Changing a minibinder against a Georgenia STAS domain protein

The starting design is a 74-residue minibinder that lays three strands and two helices against a largely helical surface of its target, a STAS domain-containing protein from Georgenia. Every structure and binding effect described here is computed, not measured.

Target sequence: MTHLPQHGLQPGDSAAATRDAVAVLLSNARTRLVVSGRIDRDMDSELAVAVQECVAAGAPVDVDARTVRLMDSAGVVRLRRLAGVLPTRVIQPPDTMRFVLSVTGLDHQLEILDQCPPFPE

Starting design: MKKLLGYDPSSNKLYFFYVEDGNIIFETEDKEDVSEEELKELIEEFNKLKKELDEFDFSNEEDFEEFLDLLKRQ

Predicted complex (target, then binder):
Amino acid sequence: MTHLPQHGLQPGDSAAATRDAVAVLLSNARTRLVVSGRIDRDMDSELAVAVQECVAAGAPVDVDARTVRLMDSAGVVRLRRLAGVLPTRVIQPPDTMRFVLSVTGLDHQLEILDQCPPFPE
Amino acid sequence: MKKLLGYDPSSNKLYFFYVEDGNIIFETEDKEDVSEEELKELIEEFNKLKKELDEFDFSNEEDFEEFLDLLKRQ
């Protein structure tokens, strides 16, 4: 009747799915905006709230895009607004997202990181 | 119907878009998965589009909105 993890499980071995999800992680120095799945019109109400939390915190933002599967034009508009207000970096976007950032010119308004920096404590 | 928007020779990937419910959806495919005849047609349409795309300055908010409108009209 216990749900004890086995000794072989690691912290962070959650089923971080390809599910569509948005989360804001605040820290002393930088905010991390974690997005996964489809950055699209269906996500936009949640993403708008998350961006508002980032703006309220006022710190530079690292967008963790490692598990993004696609981004449509609604996602582009939202990220462009974020990058226009706060210094913004995008962590390891997949090739499809990287292309979208390039063809829409958004890659000139934010920085793309090829490595995931540690999240500050 | 999807349309070609770019090609990255280092990854050998073709980049496409299409419009769905007033929204632009972006996709990729490996170049080897597209026949030469299909690719020829896609490139012809892309060359027409590219002439218009090259005139945009994305530091200009009006040009960004016009760029999106151009893609949505395709």
């Amino acid at each position: 009747m216990t749900h004890l993890p086995q000794h072989g499980l690691q912290p962070g071995d959650s089923a971080a799915a390809t599910r569509d999800a948005v989360a804001v992680l605040l820290s002393n120095a930088r905010t991390r905006l974690v997005v996964s799945g489809r950055i699209d019109r269906d996500m936009d109400s949640e993403l708008a709230v998350a961006v508002q939390e980032c703006v309220a915190a006022g710190a530079p933002v690292d967008v963790d895009a490692r598990t993004v599967r696609l981004m449509d034009s609604a996602g582009v508009v939202r990220l462009r607004r974020l990058a226009g207000v706060l210094p913004t970096r995008v962590i390891q976007p997949p090739d499809t997202m990287r292309f979208v950032l390039s063809v829409t010119g958004l890659d000139h308004q934010l920085e793309i990181l090829d490595q995931c920096p540690p999240f500050p404590e | 119907m999807k349309k070609l928007l770019g090609y990255d020779p280092s990854s050998n990937k073709l980049y496409f878009f299409y419009v769905e419910d007033g929204n632009i959806i972006f996709e990729t495919e490996d170049k080897e998965d597209v026949s030469e005849e299909e690719l020829k047609e896609l490139i012809e349409e892309f060359n027409k589009l590219k002439k218009e795309l090259d005139e945009f300055d994305f530091s200009n908010e009006e040009d960004f909105e016009e760029f999106l409108d151009l893609l949505k009209r395709q």

The binder's third strand runs past target D72 and S73, with I24 hydrogen bonded backbone to backbone with S73. Binder L5, Y15, F26 and F67 cover a greasy patch formed by target F99, V100, V103 and T104, while binder E61 and F64 meet target R80. Each variant is built on the running best, initially this design, and every change is to the binder.

With G6V+N23R, the binder is predicted to grip the target worse. V6, in the first strand, now rests on target F99, as does binder F26. In the third strand, R23 forms salt bridges with target D44 and D72 but gives up the asparagine's hydrogen bonds to S73 and A74. It also brings positive charge near target R41, which may offset the new pairings. The starting design stays.

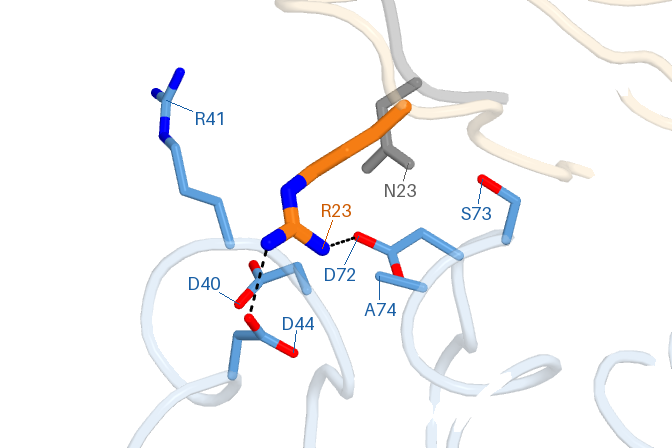
N23R near target R41, D44, D72, S73 and A74, with the old side chain in gray, the new one in orange and target residues in blue. Here and below, any dashes link polar atoms that lie close in one sampled model; the discussion ignores those that don't recur across predictions.

Next to the running best, the G22A+T28N variant is predicted to bind far worse. The modelled complex has no dependable arrangement, so only the old contacts can be read. G22 sits in a loop grazing target R41, and third-strand T28 leans on target T96. The loop may need glycine's backbone freedom, or asparagine may suit T96 poorly.

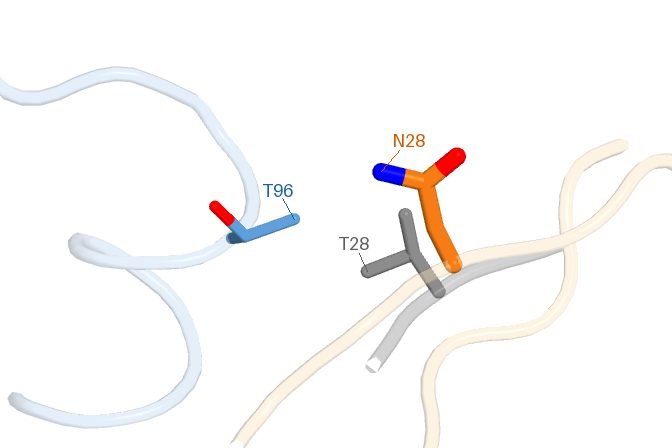
T28N, overlaid on the earlier design's pose, beside target T96.

Predicted binding places L5M+F64E far below the running best. M5, in the first strand, keeps the leucine's contacts with target F99 and V103. In the second helix, E64 gains a salt bridge to target R80 but loses the phenylalanine's contact with V76, and binder E61 loses its own bridge to R80. The variant seems to give up nonpolar packing merely to swap one charge partner for another.

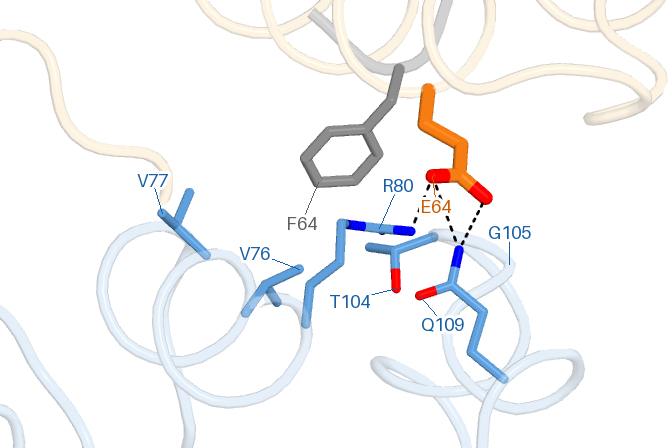
F64E among target V76, V77, R80 and T104.

For F26N+F58N, the computed result is a large loss of binding. F26, in the third strand, had lain against target D72 and V100, and F58, in the first helix, against T104 and G105. Two large nonpolar rings become small polar amides, plausibly leaving too little greasy surface, and the binder finds no reliable placement.

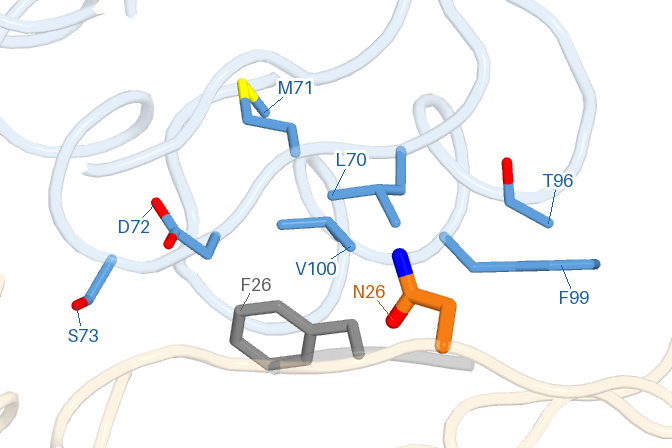
F26N with target D72, S73, F99 and V100.

With G22E+F26R, predicted binding suffers badly. The glutamate might have paired with target R41 and the arginine with D72, but no convincing complex emerges. The variant both removes the loop glycine and puts a charge where a ring covered target V100, and either could be costly.

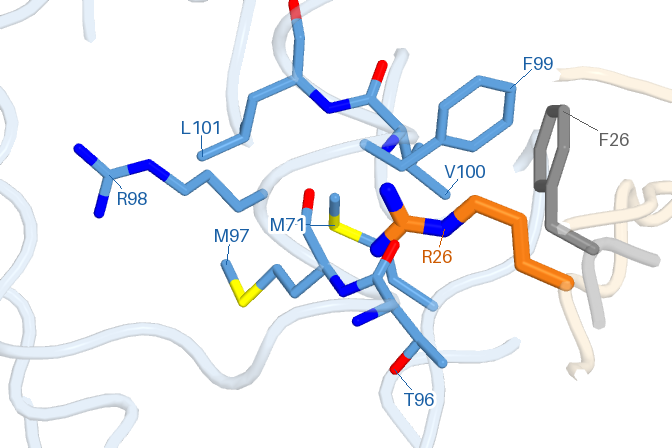
F26R, overlaid on the earlier design's pose, near target M71, T96, F99 and V100.

Carrying I24Y+F64Y, the binder is expected to grip far worse, and its position becomes uncertain. I24 meets target S73 with its side chain as well as its backbone, and F64 lies on target V76 and R80. Both tyrosines add bulk and a hydroxyl, which these spots may have no room for.

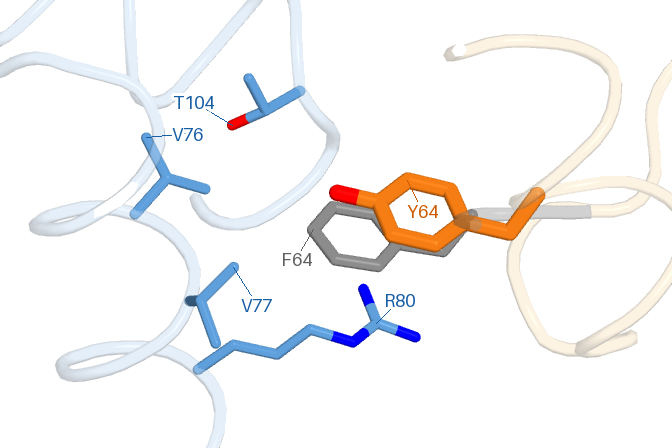
F64Y, overlaid on the earlier design's pose, with target V76, V77, R80 and T104.

Beside the running best, N23G+F26V binds far worse in the prediction, with no settled binding arrangement. Glycine removes the side chain that met target R41 and D72, and it tends to weaken a strand. Valine keeps position 26 nonpolar but may be too short to cover target V100.

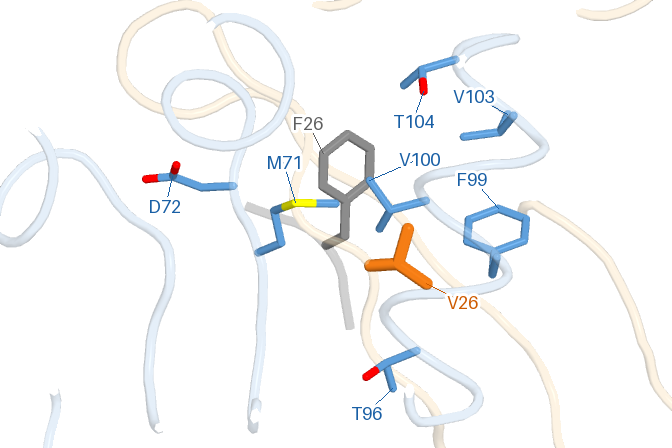
F26V, overlaid on the earlier design's pose, near target D72, F99, V100 and V103.

The prediction puts K13R+E27T above the running best. K13, in the second strand, had no lasting contact with the target, whereas R13 forms a salt bridge with target D95, perhaps helped by arginine's broader charged head. Position 27 makes no lasting contact before or after, though threonine suits strands and could steady the third one. Both changes are carried forward.

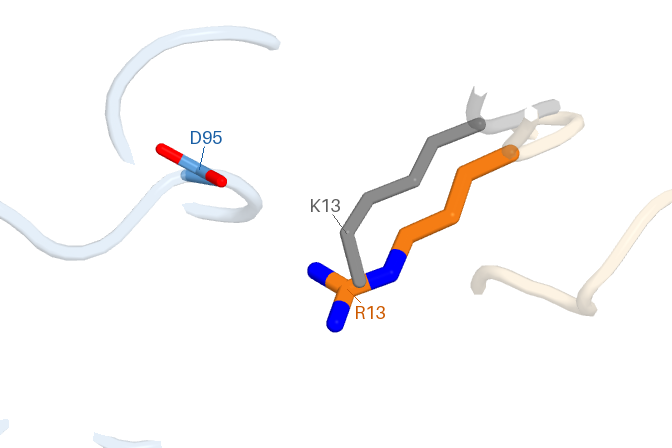
K13R and target D95.

For R13L+E61A, the predicted result is a loss relative to the new running best. L13 cannot keep the salt bridge to target D95, and A61, in the loop before the second helix, only brushes target R80 where the glutamate paired with it. These charge pairs probably help, though their separate worth is unknown.

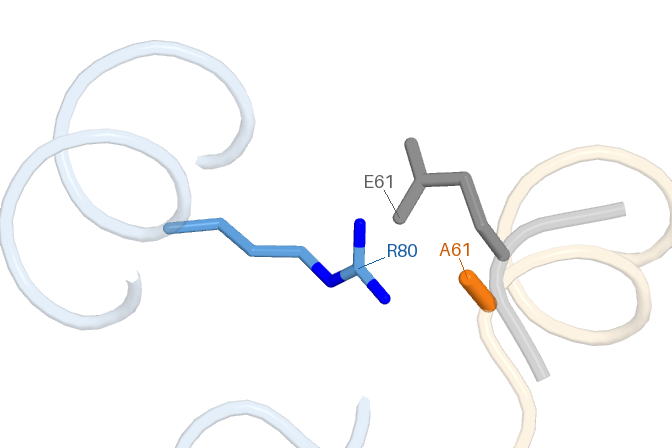
E61A and target R80.

With G6S+F26A, modelled binding falls sharply and the binder has no clear seat. G6 only skimmed target F99, while alanine at 26 strips away the ring that lay on target D72 and V100. Every replacement of F26 so far has come with a large loss, which suggests the ring matters, although each had a companion change.

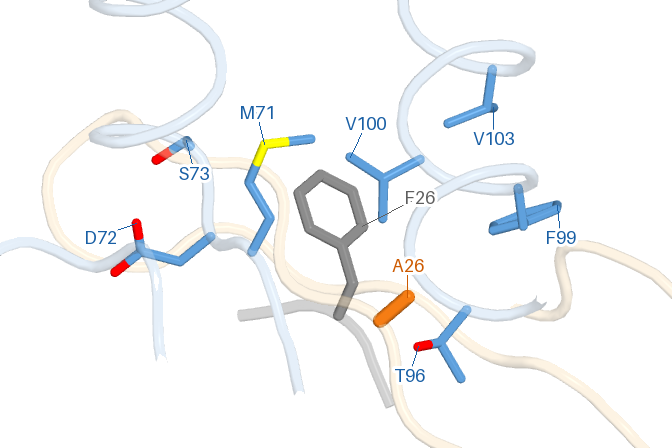
F26A, overlaid on the earlier design's pose, among target D72, F99, V100 and V103.

Given I24N+F64E, the binder is predicted to hold the target far less well, and no trustworthy complex forms. Asparagine favors strands less than isoleucine does, so it may loosen the backbone pairing with target S73. Glutamate at 64 again puts a charge where a nonpolar side chain met target V76.

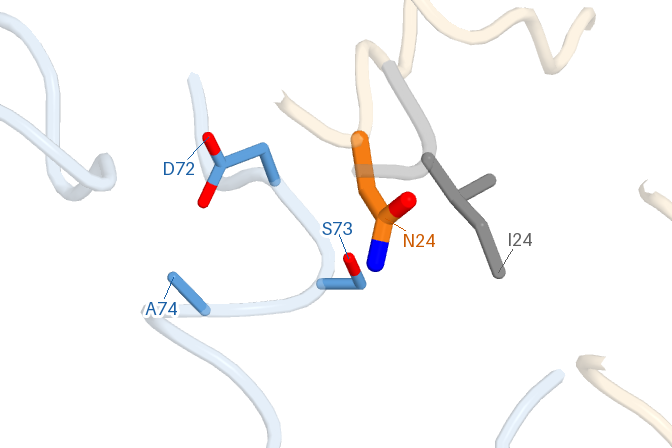
I24N beside target D72, S73 and A74.

Next to the running best, N23I+F64P is predicted to bind better. I23 gives up the asparagine's hydrogen bonds but still lies against target R41 and D72, and binder D21 gains a salt bridge to R41. P64 leaves target V76 and nestles against R80, T104, L106 and Q109. Proline is compact, nonpolar and comfortable near the start of a helix, and the second helix appears to resettle: binder E65 now reaches target V77 and binder L68 reaches S73, while binder F58 and E61 lose their bonds to R80. Both changes are kept, and neither can be credited alone.

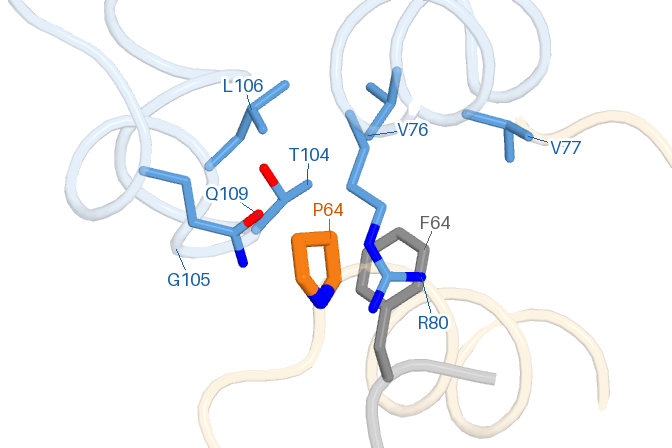
F64P among target V76, R80, T104, L106 and Q109.

In the computed comparison, I23V+E62V lands far below the running best. V23 still touches target R41 and D72. In the loop, E62 had a backbone hydrogen bond to target Q109, whereas V62 merely grazes T104. A branched, greasy side chain may reshape this loop, but the contacts explain so large a drop only in part.

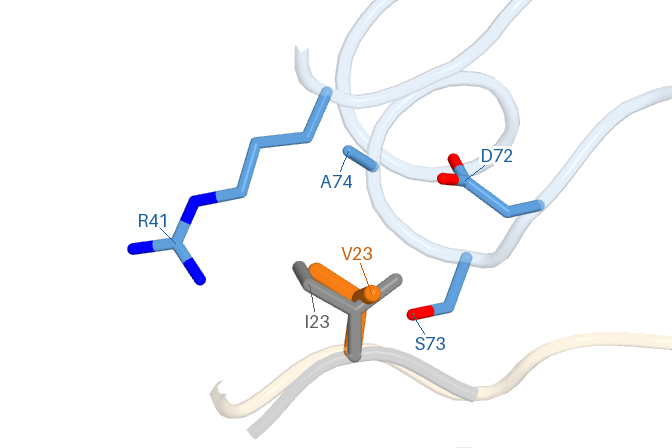
I23V with target R41, D72, S73 and A74.

For L5A+L68A, the prediction is a large loss of binding, with no dependable complex. L5 had covered target F99 and V103, and L68, in the second helix, had covered target S73 and V76. Trimming both to a methyl group probably leaves gaps in two parts of the interface.

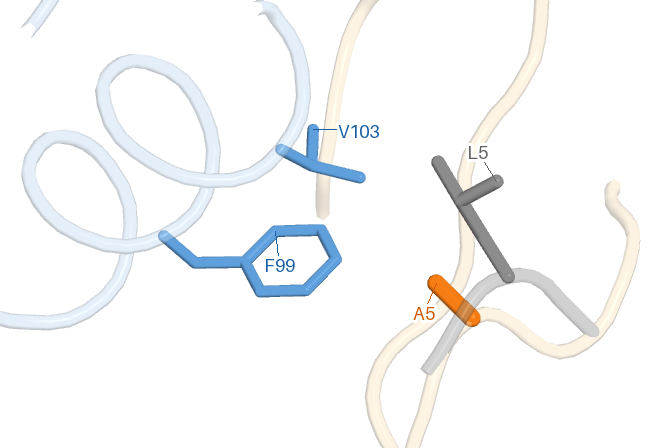
L5A, overlaid on the earlier design's pose, with target F99 and V103.

With I25R+E65R, predicted binding suffers heavily. I25, in the third strand, only brushed target D72; R25 forms a salt bridge with it but comes close to the like charge of target R41. In the second helix, R65 keeps contact with target V77 but loses the glutamate's bridge to R80. Binder P64 also shifts from target L106 toward V76, which binder L68 leaves. Positive charge seems poorly placed near these target arginines.

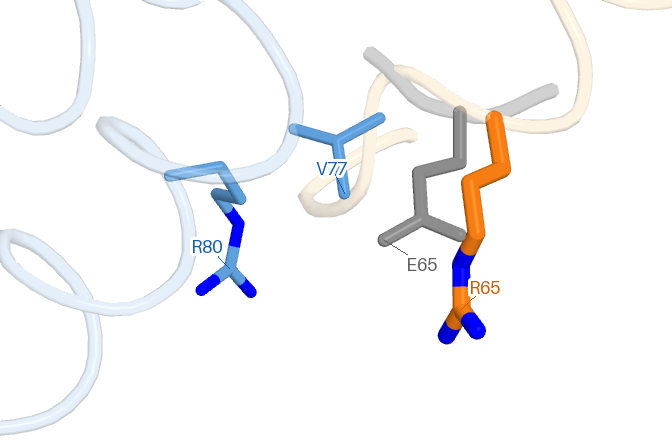
E65R with target V77 and R80.

Carrying L5I+I23V, the binder is predicted to grip worse. I5 holds target F99 but no longer reaches V103, and V23 holds target R41 but here loses D72. Both side chains stay nonpolar, so shape and reach are the likely issue.

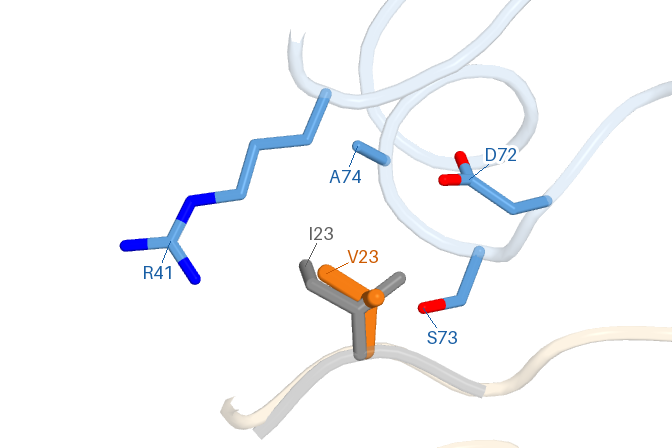
I23V near target R41, D72, S73 and A74.

Compared with the running best, L5A+E65L is expected to bind far worse. A5 keeps target F99 but loses V103. L65 gives up the salt bridge to target R80 and hardly meets V77, so its greasier side chain seems to buy no packing in return. Binder P64 also slips off target L106.

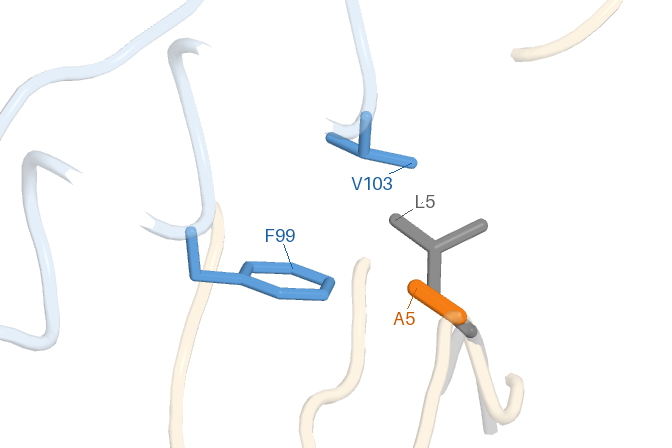
L5A with target F99 and V103.

Modelled binding places T28S+D57Y above the running best. S28 makes lighter contact with target T96 than the threonine did. In the first helix, D57 had no lasting contact, while Y57 hydrogen bonds to the backbone of target V103. Tyrosine's long ring and terminal hydroxyl suit a polar group at the edge of a greasy patch, making this a plausible, though untested, source of the gain. Both changes are carried forward.

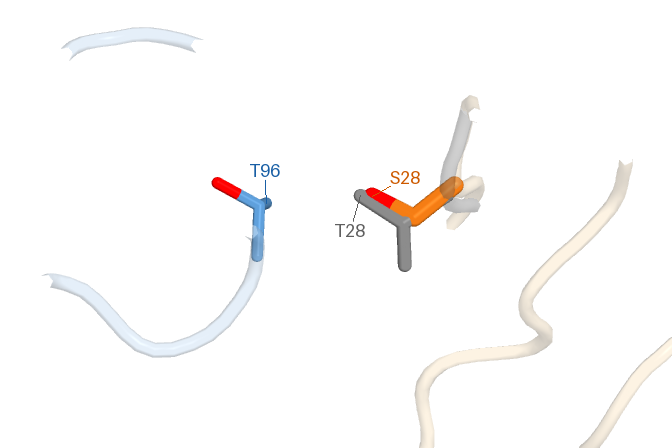
T28S and target T96.

For L5E+P64F, the computed result is a large loss relative to the running best, and the binder has no reliable placement. Glutamate puts a charge where leucine met target F99 and V103. Phenylalanine restores the original residue at 64, but may not fit the proline's niche among target R80, T104, L106 and Q109.

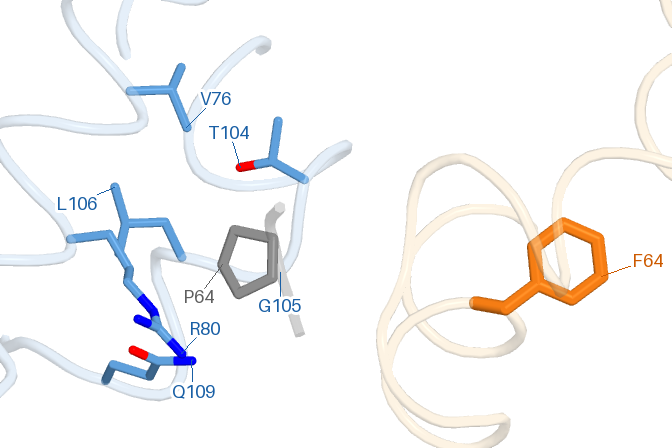
P64F, overlaid on the earlier design's pose, near target R80, T104, L106 and Q109.

The overall best design carries K13R+N23I+E27T+T28S+D57Y+F64P. It is predicted to bind far better than the starting design, and its modelled interface is confident.

Final design: MKKLLGYDPSSNRLYFFYVEDGIIIFTSEDKEDVSEEELKELIEEFNKLKKELDEFYFSNEEDPEEFLDLLKRQ

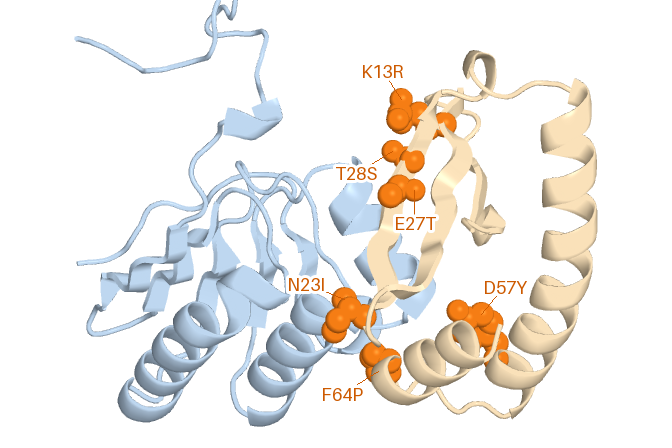
The whole final complex, with the target in pale blue, the binder in pale orange and side chains that differ from the start as orange spheres.

Since changes always came in pairs, lessons about single positions are inferences. The predictions favor nonpolar cover for target F99, V100, V103 and T104, supplied by binder L5, Y15, F26 and F67, with tyrosine at 57 bonding to the backbone of V103. They favor keeping binder I24 paired backbone to backbone with target S73, an isoleucine at 23 against target R41 and D72, and glycine in the neighboring loop at 22.

Along the binder's second helix, the predictions favor a compact proline at 64 beside target T104 and L106, and leucine at 68 on target S73 and V76. Acidic side chains suit the basic rim: binder D63 and E65 pair with target R80, and binder E62 hydrogen bonds to target H108 and Q109. Arginine at 13 came with a gain, though its bridge to target D95 is not among the final model's main contacts.

The predictions argue against shrinking or charging the binder's side chains at 5 and 26, putting polar residues at 24 or 64, and adding positive charge near target R41 or R80. A new salt bridge is no guarantee of better predicted binding when packing or another bond is lost along with it.